Researcher: This site on the DUF4174 domain-containing protein from Christiangramia mixes exposed hydrophobic side chains with charges of both signs. How does a helical minibinder cover the greasy parts without stranding charges away from water?

The target sequence is: MKKFLVFSLLLISFQIMTTQSLSEYKWKNRLIVVFSDSEKLEKQLYEFKNEAKAFQERKLIVIQAAPKTSRILMPEMSGWQDSNLYQEMKLEKKTDFEIILVGLDGEVKLRQQKLLETKKLFDFIDSMPMRQSEIQKHN

The starting binder is: DEEEEEILEEGRGYLRPIVRQFGKRLERLLRRIEEGEDEEEVEEELAFILYSFRDGLRTLRRYIRDKLREAAQEREEQ

Modelled complex:
Amino acid sequence: MKKFLVFSLLLISFQIMTTQSLSEYKWKNRLIVVFSDSEKLEKQLYEFKNEAKAFQERKLIVIQAAPKTSRILMPEMSGWQDSNLYQEMKLEKKTDFEIILVGLDGEVKLRQQKLLETKKLFDFIDSMPMRQSEIQKHN
Amino acid sequence: DEEEEEILEEGRGYLRPIVRQFGKRLERLLRRIEEGEDEEEVEEELAFILYSFRDGLRTLRRYIRDKLREAAQEREEQ
């Protein structure tokens, strides 16, 4: 009886835990949103591999966005969920790859149609005043 | 109200580093100009300094707005 209730609550929680809209991440995480389902996505993820700690320190989550769905790719891969990110955020509709950085305030800070190098990403974030404030508070 | 005062005090805490960083970057840029840095690199750095300052201020404005909105909603529910 109690084990069944616990499993039911876990199942309900899992089904509710979806990537919904950018508002749920506001003031919690910076987002990298990748608009691609091609081989460029795989190359982008390879560029980011082995950076889990550095991503965690910068509050980064990586999301793949397709036209009507999205999923988290980092720190852990999720299932596909209904999402408006593609319609709301992709600027260049005809490209097979676009990547953006969304700040803590929910605004796009960086946008490009080529692979994003990890050094460029970290240098850009670390130059932002809100990130500098985070670093000083932890020091 | 006490909660609003805390939000404004937190906002001041964010504003000081934003202003300080802007000033430090401008001073550093002036020194790079005096040392003869390339005009294209100077223009790119100035553009980034302006972008970063504007982004910091806009982010802070949104933070304060959202926190004050949350506080007002809590008062109506009580």

Modeller: The structures and outcomes here are all predictions, with no affinity measurements behind them. The binder's first helix lies against target Pro129 and Met130. Its second runs from target Phe124, past Lys109, Asp105 and Glu107, to Trp27 and Lys26. Each trial edits the best binder so far, the incumbent, and is compared with it.

Researcher: What happens with Ile18 to Glu, Asp55 to Ala and Tyr63 to Phe?

Modeller: They are disfavored by the calculation, and no reliable pose emerges. In the incumbent, Ile18 rests on target Pro129, Asp55 forms a salt bridge with target Lys109, and Tyr63 meets target Trp27. Charging a hydrophobic contact or deleting an ion pair could each be costly, but the effects cannot be separated.

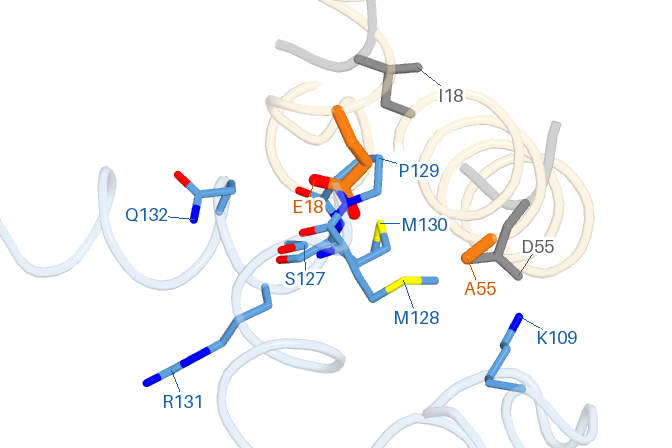
Ile18 to Glu and Asp55 to Ala are overlaid on the earlier pose near target Pro129 and Lys109, with old side chains gray, new ones orange and target residues blue. Only one of the repeated predictions is pictured each time, with dashes for its possible hydrogen bonds; the description keeps to bonds found in a majority of the models.

Researcher: And Thr59 to Ala alone, in the second helix?

Modeller: The calculation is about neutral, so the incumbent stays. Alanine still touches target Asp105 and Met130, but gives up threonine's contact with Trp27 and its hydrogen bonds to Asp105 and Lys109. The pose also shifts. Those bonds may only just repay the cost of taking the hydroxyl out of water.

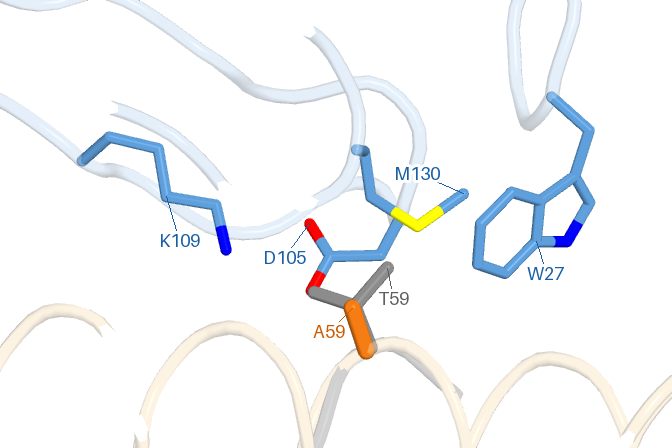
Thr59 to Ala is shown among target Trp27, Asp105, Lys109 and Met130.

Researcher: What about Tyr14 to Ile, Phe48 to Ile and Ser52 to Leu?

Modeller: This set is favored and becomes the incumbent. Ile14 keeps target Met130 but loses Ser133, Ile48 loses target Phe124 and Ser127, and Leu52 finds no lasting partner. Elsewhere, binder Gly13 gains a backbone hydrogen bond to target Ser133 and binder Pro17 meets target Gln132, while binder Arg25 loses its bond to target Ser127. The first helix may sit better, though no single edit can take the credit.

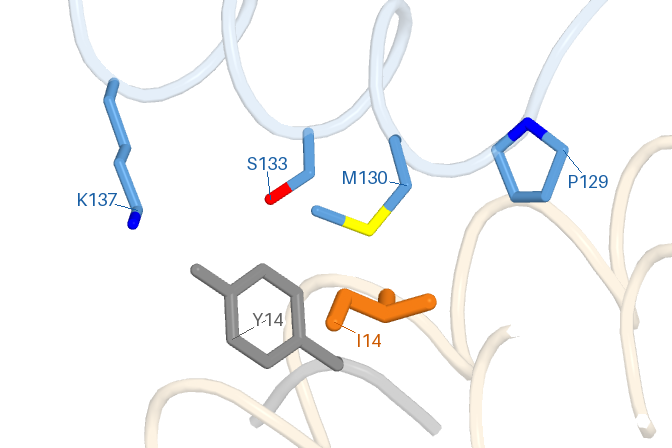
Tyr14 to Ile appears beside target Pro129, Met130 and Ser133.

Researcher: How do Pro17 to Tyr, Thr59 to Ile and Lys67 to Met fare?

Modeller: They are strongly disfavored, with no dependable placement of the binder. Pro17 normally sits against target Pro129 and Gln132, Thr59 bonds to target Asp105 and Lys109, and Lys67 only grazes target Trp27. Extra bulk at binder position 17 or 59 may crowd the interface.

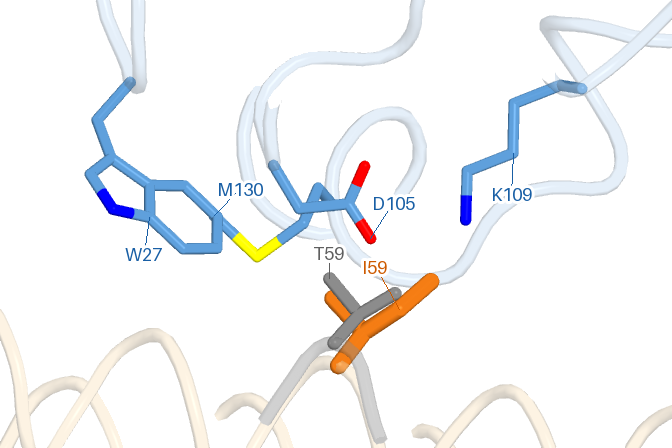
Thr59 to Ile is drawn with target Trp27, Asp105, Lys109 and Met130.

Researcher: And Ile14 to Met, Tyr51 to Thr and Asp66 to Asn?

Modeller: The calculation disfavors them heavily and leaves the pose uncertain. The incumbent's Ile14 covers target Met130, and its Tyr51 brushes target Lys109. Its Asp66 pairs with target Lys26 and hydrogen-bonds to Trp27. Neutral asparagine cannot keep that salt bridge, which is one possible cause.

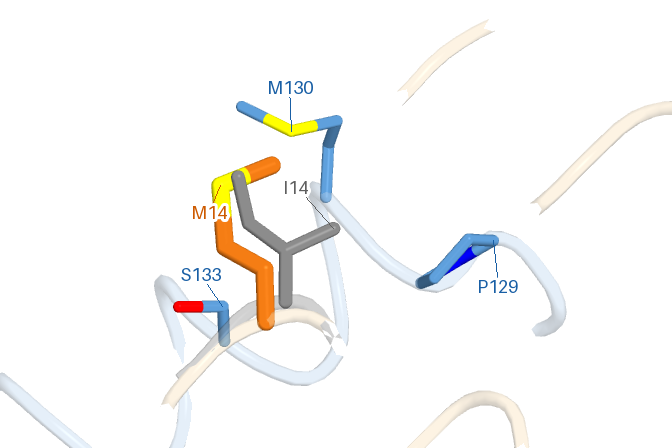
Ile14 to Met is overlaid on the earlier pose near target Pro129, Met130 and Ser133.

Researcher: What comes of Gln21 to Asn, Tyr51 to Trp and Ala71 to Val?

Modeller: They are favored, and all three carry forward. Two marginal contacts become definite: Asn21 hydrogen-bonds to target Gln132, and Trp51 lies against target Phe124. The broader indole ring plausibly suits that aromatic partner, although this trial does not isolate it. Binder position 71 has no stable target contact before or after.

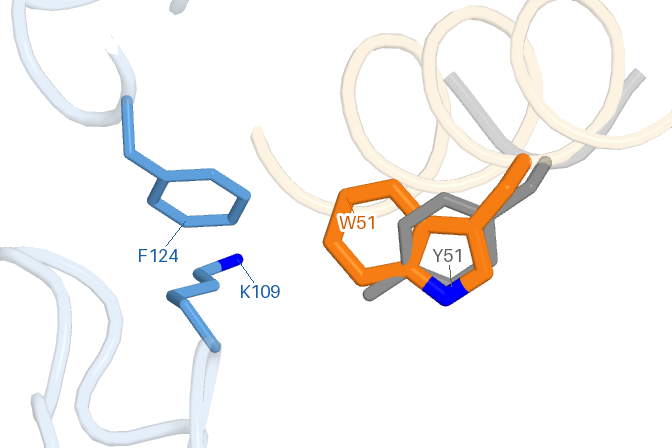
Tyr51 to Trp is shown with target Lys109 and Phe124.

Researcher: How about Arg25 to Thr, Asp55 to Met and Asp66 to Leu?

Modeller: That combination is strongly disfavored and yields no trustworthy pose. Arg25 hardly reaches target Ser127 in the incumbent, but the two aspartates pair with target Lys109 and Lys26. Hydrophobic replacements would leave both lysines without those partners, which may explain the loss.

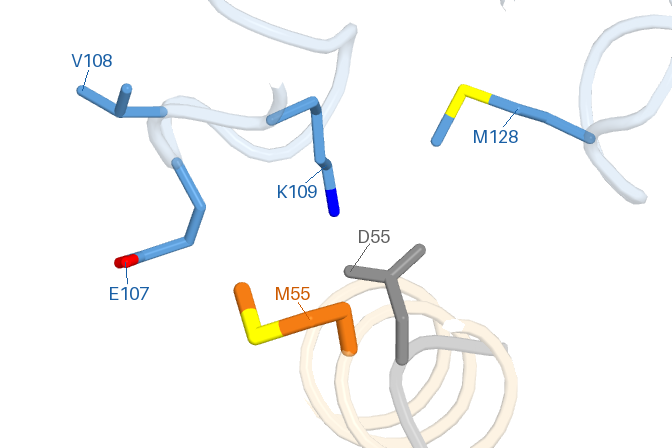
Asp55 to Met is overlaid on the earlier pose near target Glu107, Lys109 and Met128.

Researcher: What of Asn21 to Lys, Asp55 to Trp and Arg62 to Asn?

Modeller: These are disfavored by a wide margin, and the new contacts cannot be assigned. The edits put at risk Asn21's bond to target Gln132, and remove the charges that pair Asp55 with target Lys109 and Arg62 with target Asp105. Lost charge complementarity seems likely, perhaps with crowding from tryptophan.

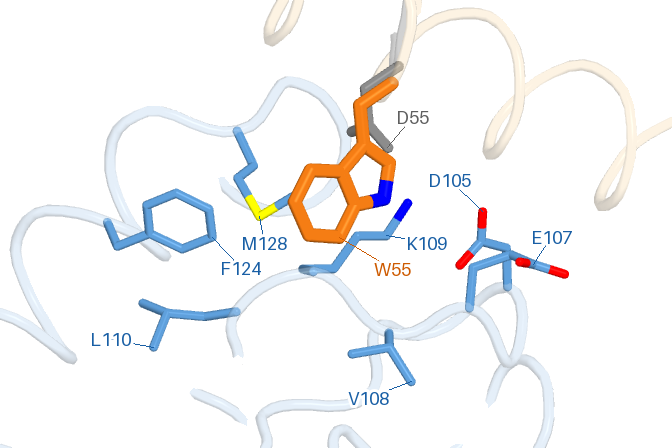
Asp55 to Trp is overlaid on the earlier pose near target Asp105, Lys109 and Phe124.

Researcher: And Asp55 to Asn, Arg62 to Ile and Asp66 to Gly?

Modeller: The calculation strongly disfavors them. Asn55 hydrogen-bonds to target Lys109 and Ile62 still touches target Asp105 and Glu107, but Gly66 holds nothing, and all three salt bridges are gone. Positions 62 and 66 also let go of target Trp27. Binder Trp51 gains target Met128, while binder Asn21 loses its bond to target Gln132. Merely touching this charged patch appears a poor substitute for matching its charges.

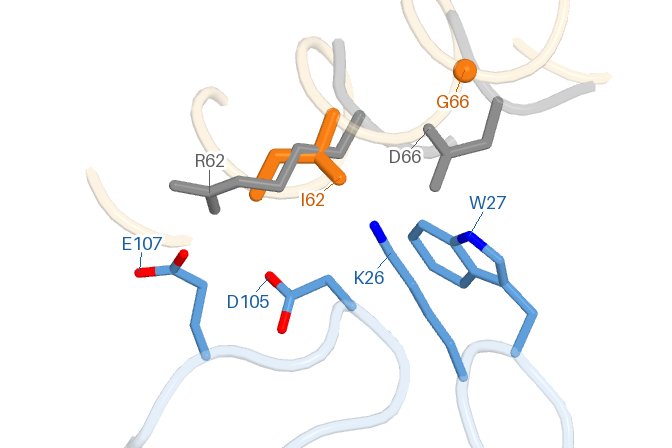
Arg62 to Ile and Asp66 to Gly appear with target Lys26, Trp27, Asp105 and Glu107.

Researcher: What does Leu30 to Arg do in the first helix?

Modeller: It is neither favored nor disfavored, and the incumbent stands. Neither side chain makes lasting contact with the target, which probably explains why so large a chemical change matters so little.

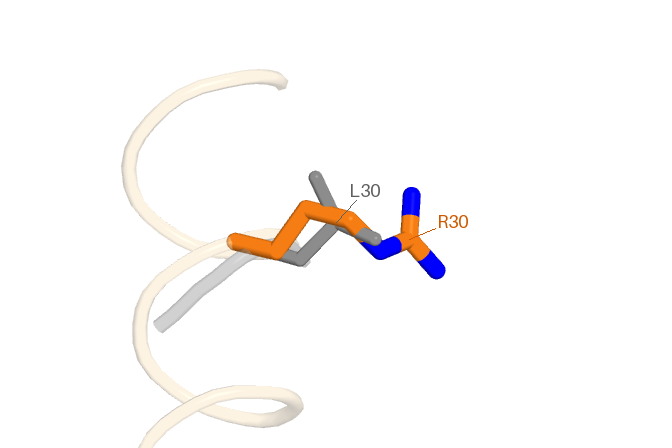
Leu30 to Arg is shown with no target residue near enough to draw.

Researcher: And Pro17 to Val, in the same helix?

Modeller: The calculation favors it, so it joins the incumbent. Valine keeps proline's contacts with target Pro129 and Gln132 and adds Ser133, while binder Leu52 now reaches target Ser127. Here the gain belongs to one edit. A compact hydrophobic group may fit this surface well, and restoring the backbone NH that proline lacks may steady the helix.

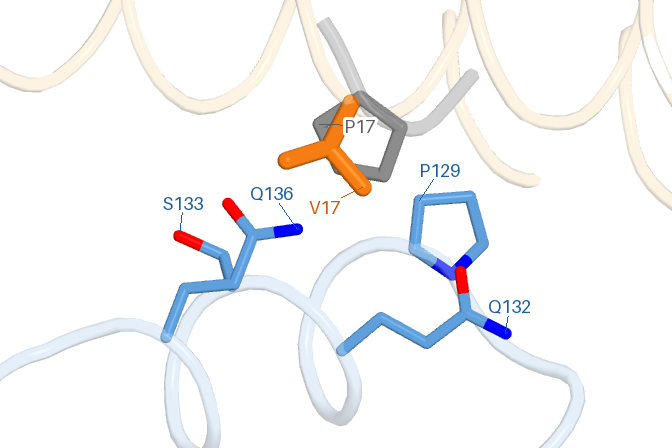
Pro17 to Val is drawn beside target Pro129, Gln132, Ser133 and Gln136.

Researcher: What follows from Glu10 to Lys, Leu52 to Gly and Thr59 to Ile?

Modeller: They are heavily disfavored, with no credible pose. Glu10 pairs with target Lys137 in the incumbent, so lysine would invite repulsion. Glycine removes the side chain touching target Ser127 and may loosen the helix. Isoleucine again replaces the hydroxyl beside target Asp105 and Lys109 with bulk, making it a suspect, though it is not tested alone.

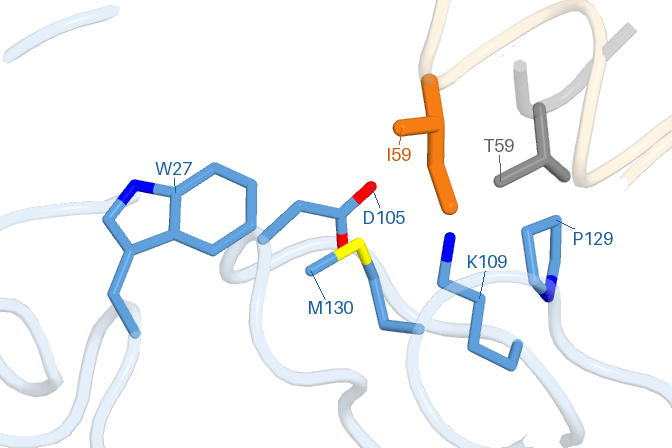
Thr59 to Ile appears among target Trp27, Asp105, Lys109, Pro129 and Met130.

Researcher: How does Arg20 to Gln fare?

Modeller: The calculation has no real preference, so arginine stays. Either residue only skims target Gln136 from the first helix. Packing of binder Glu10 on target Lys137 and of binder Lys67 on target Trp27 drops away, apparently at little net cost.

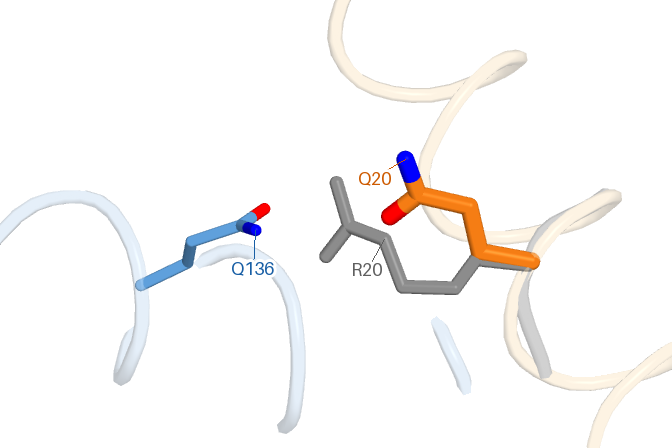
Arg20 to Gln is shown near target Gln136, with the old binder overlaid on the new pose.

Researcher: And Glu10 to Ala, Ile18 to Asn and Arg25 to Gln?

Modeller: These first-helix edits are disfavored. Ala10 loses the salt bridge to target Lys137, and Gln25 loses arginine's faint touch on target Ser127. Asn18 still meets target Pro129, but an amide is probably a poorer partner for that nonpolar ring. Either this mismatch or the missing ion pair could contribute.

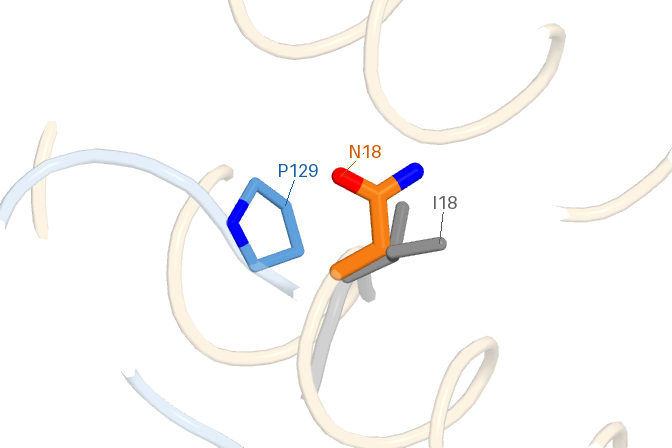
Ile18 to Asn is drawn next to target Pro129.

Researcher: What about Ile14 to Trp, Asn21 to Tyr and Asp55 to Trp?

Modeller: The set is strongly disfavored, leaving the pose unresolved. In the incumbent, Ile14 sits on target Met130, Asn21 now only brushes target Ser127, Pro129 and Gln132, and Asp55 pairs with target Lys109. Three large rings may overfill the interface, besides sacrificing that charge pair.

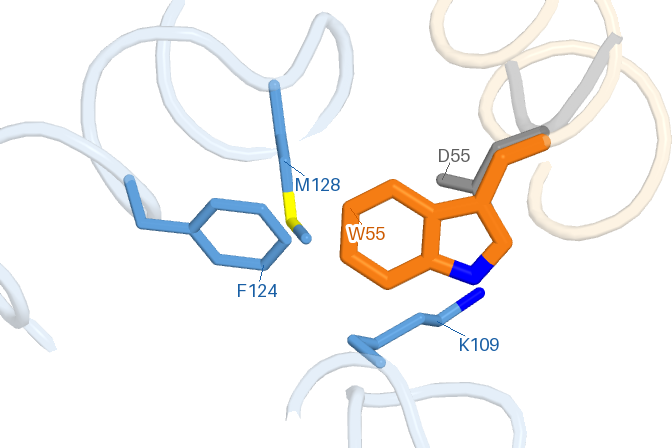
Asp55 to Trp is overlaid on the earlier pose near target Lys109, Phe124 and Met128.

Researcher: And Ile18 to Val, Ile48 to Phe and Thr59 to Ala?

Modeller: They are favored by the calculation and are kept. Val18 holds target Pro129, and the restored Phe48 regains target Phe124 and Ser127. Ala59 again sheds its hydrogen bonds and target Trp27, retaining Asp105 and Met130. Binder Arg25 gains a hydrogen bond to target Ser127 and binder Leu52 reaches target Met128, while binder Asp66 packs less on target Trp27. Since Ala59 alone is neutral in the starting design, the recovered aromatic contact is a plausible but unproven source of the gain.

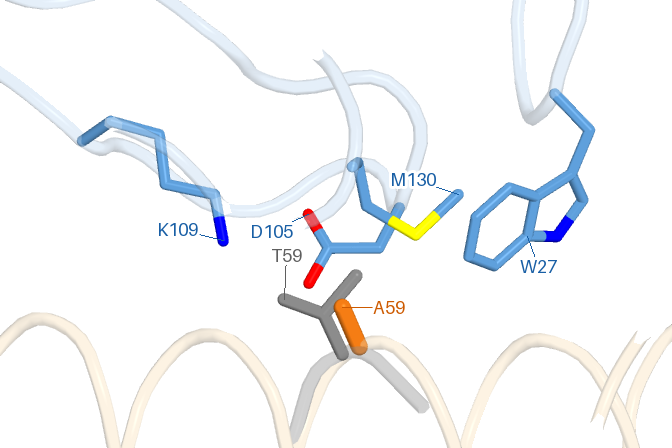
Thr59 to Ala is shown beside target Trp27, Asp105, Lys109 and Met130.

Researcher: Which design is best overall?

Modeller: This incumbent, which is strongly favored over the start and has a confidently predicted interface. It carries Ile14, Val17, Val18, Asn21, Trp51, Leu52, Ala59 and Val71, with Phe48 back in place.

Its sequence is: DEEEEEILEEGRGILRVVVRNFGKRLERLLRRIEEGEDEEEVEEELAFILWLFRDGLRALRRYIRDKLREVAQEREEQ

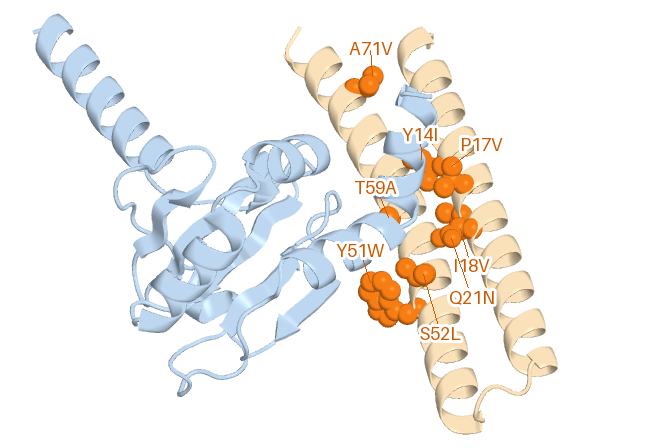
The whole final complex shows the target in pale blue and the binder in pale orange, with side chains that differ from the start as orange spheres.

Researcher: So what does this target want from a binder?

Modeller: The predictions favor modest hydrophobic side chains at binder positions 14, 17 and 18, over target Pro129 and Met130. Val17 has the cleanest evidence, since most other preferences come from grouped edits. Aromatic Phe48 and Trp51 suit target Phe124, with Leu52 against target Met128, while polar Asn21 and Arg25 offer hydrogen bonds to target Ser127.

They also favor matched charges: binder Asp55 with target Lys109, Arg62 with target Asp105 and Glu107, Asp66 with target Lys26, and Glu10 with target Lys137. Binder Arg62, Tyr63 and Lys67 pack around target Trp27. Binder position 59 accepts small residues, threonine or alanine, and the edits at 20 and 30 make little difference. What the predictions suggest avoiding is removal or reversal of the paired charges, polar residues at 18, isoleucine at 59, and adding large rings along the first helix's contact face.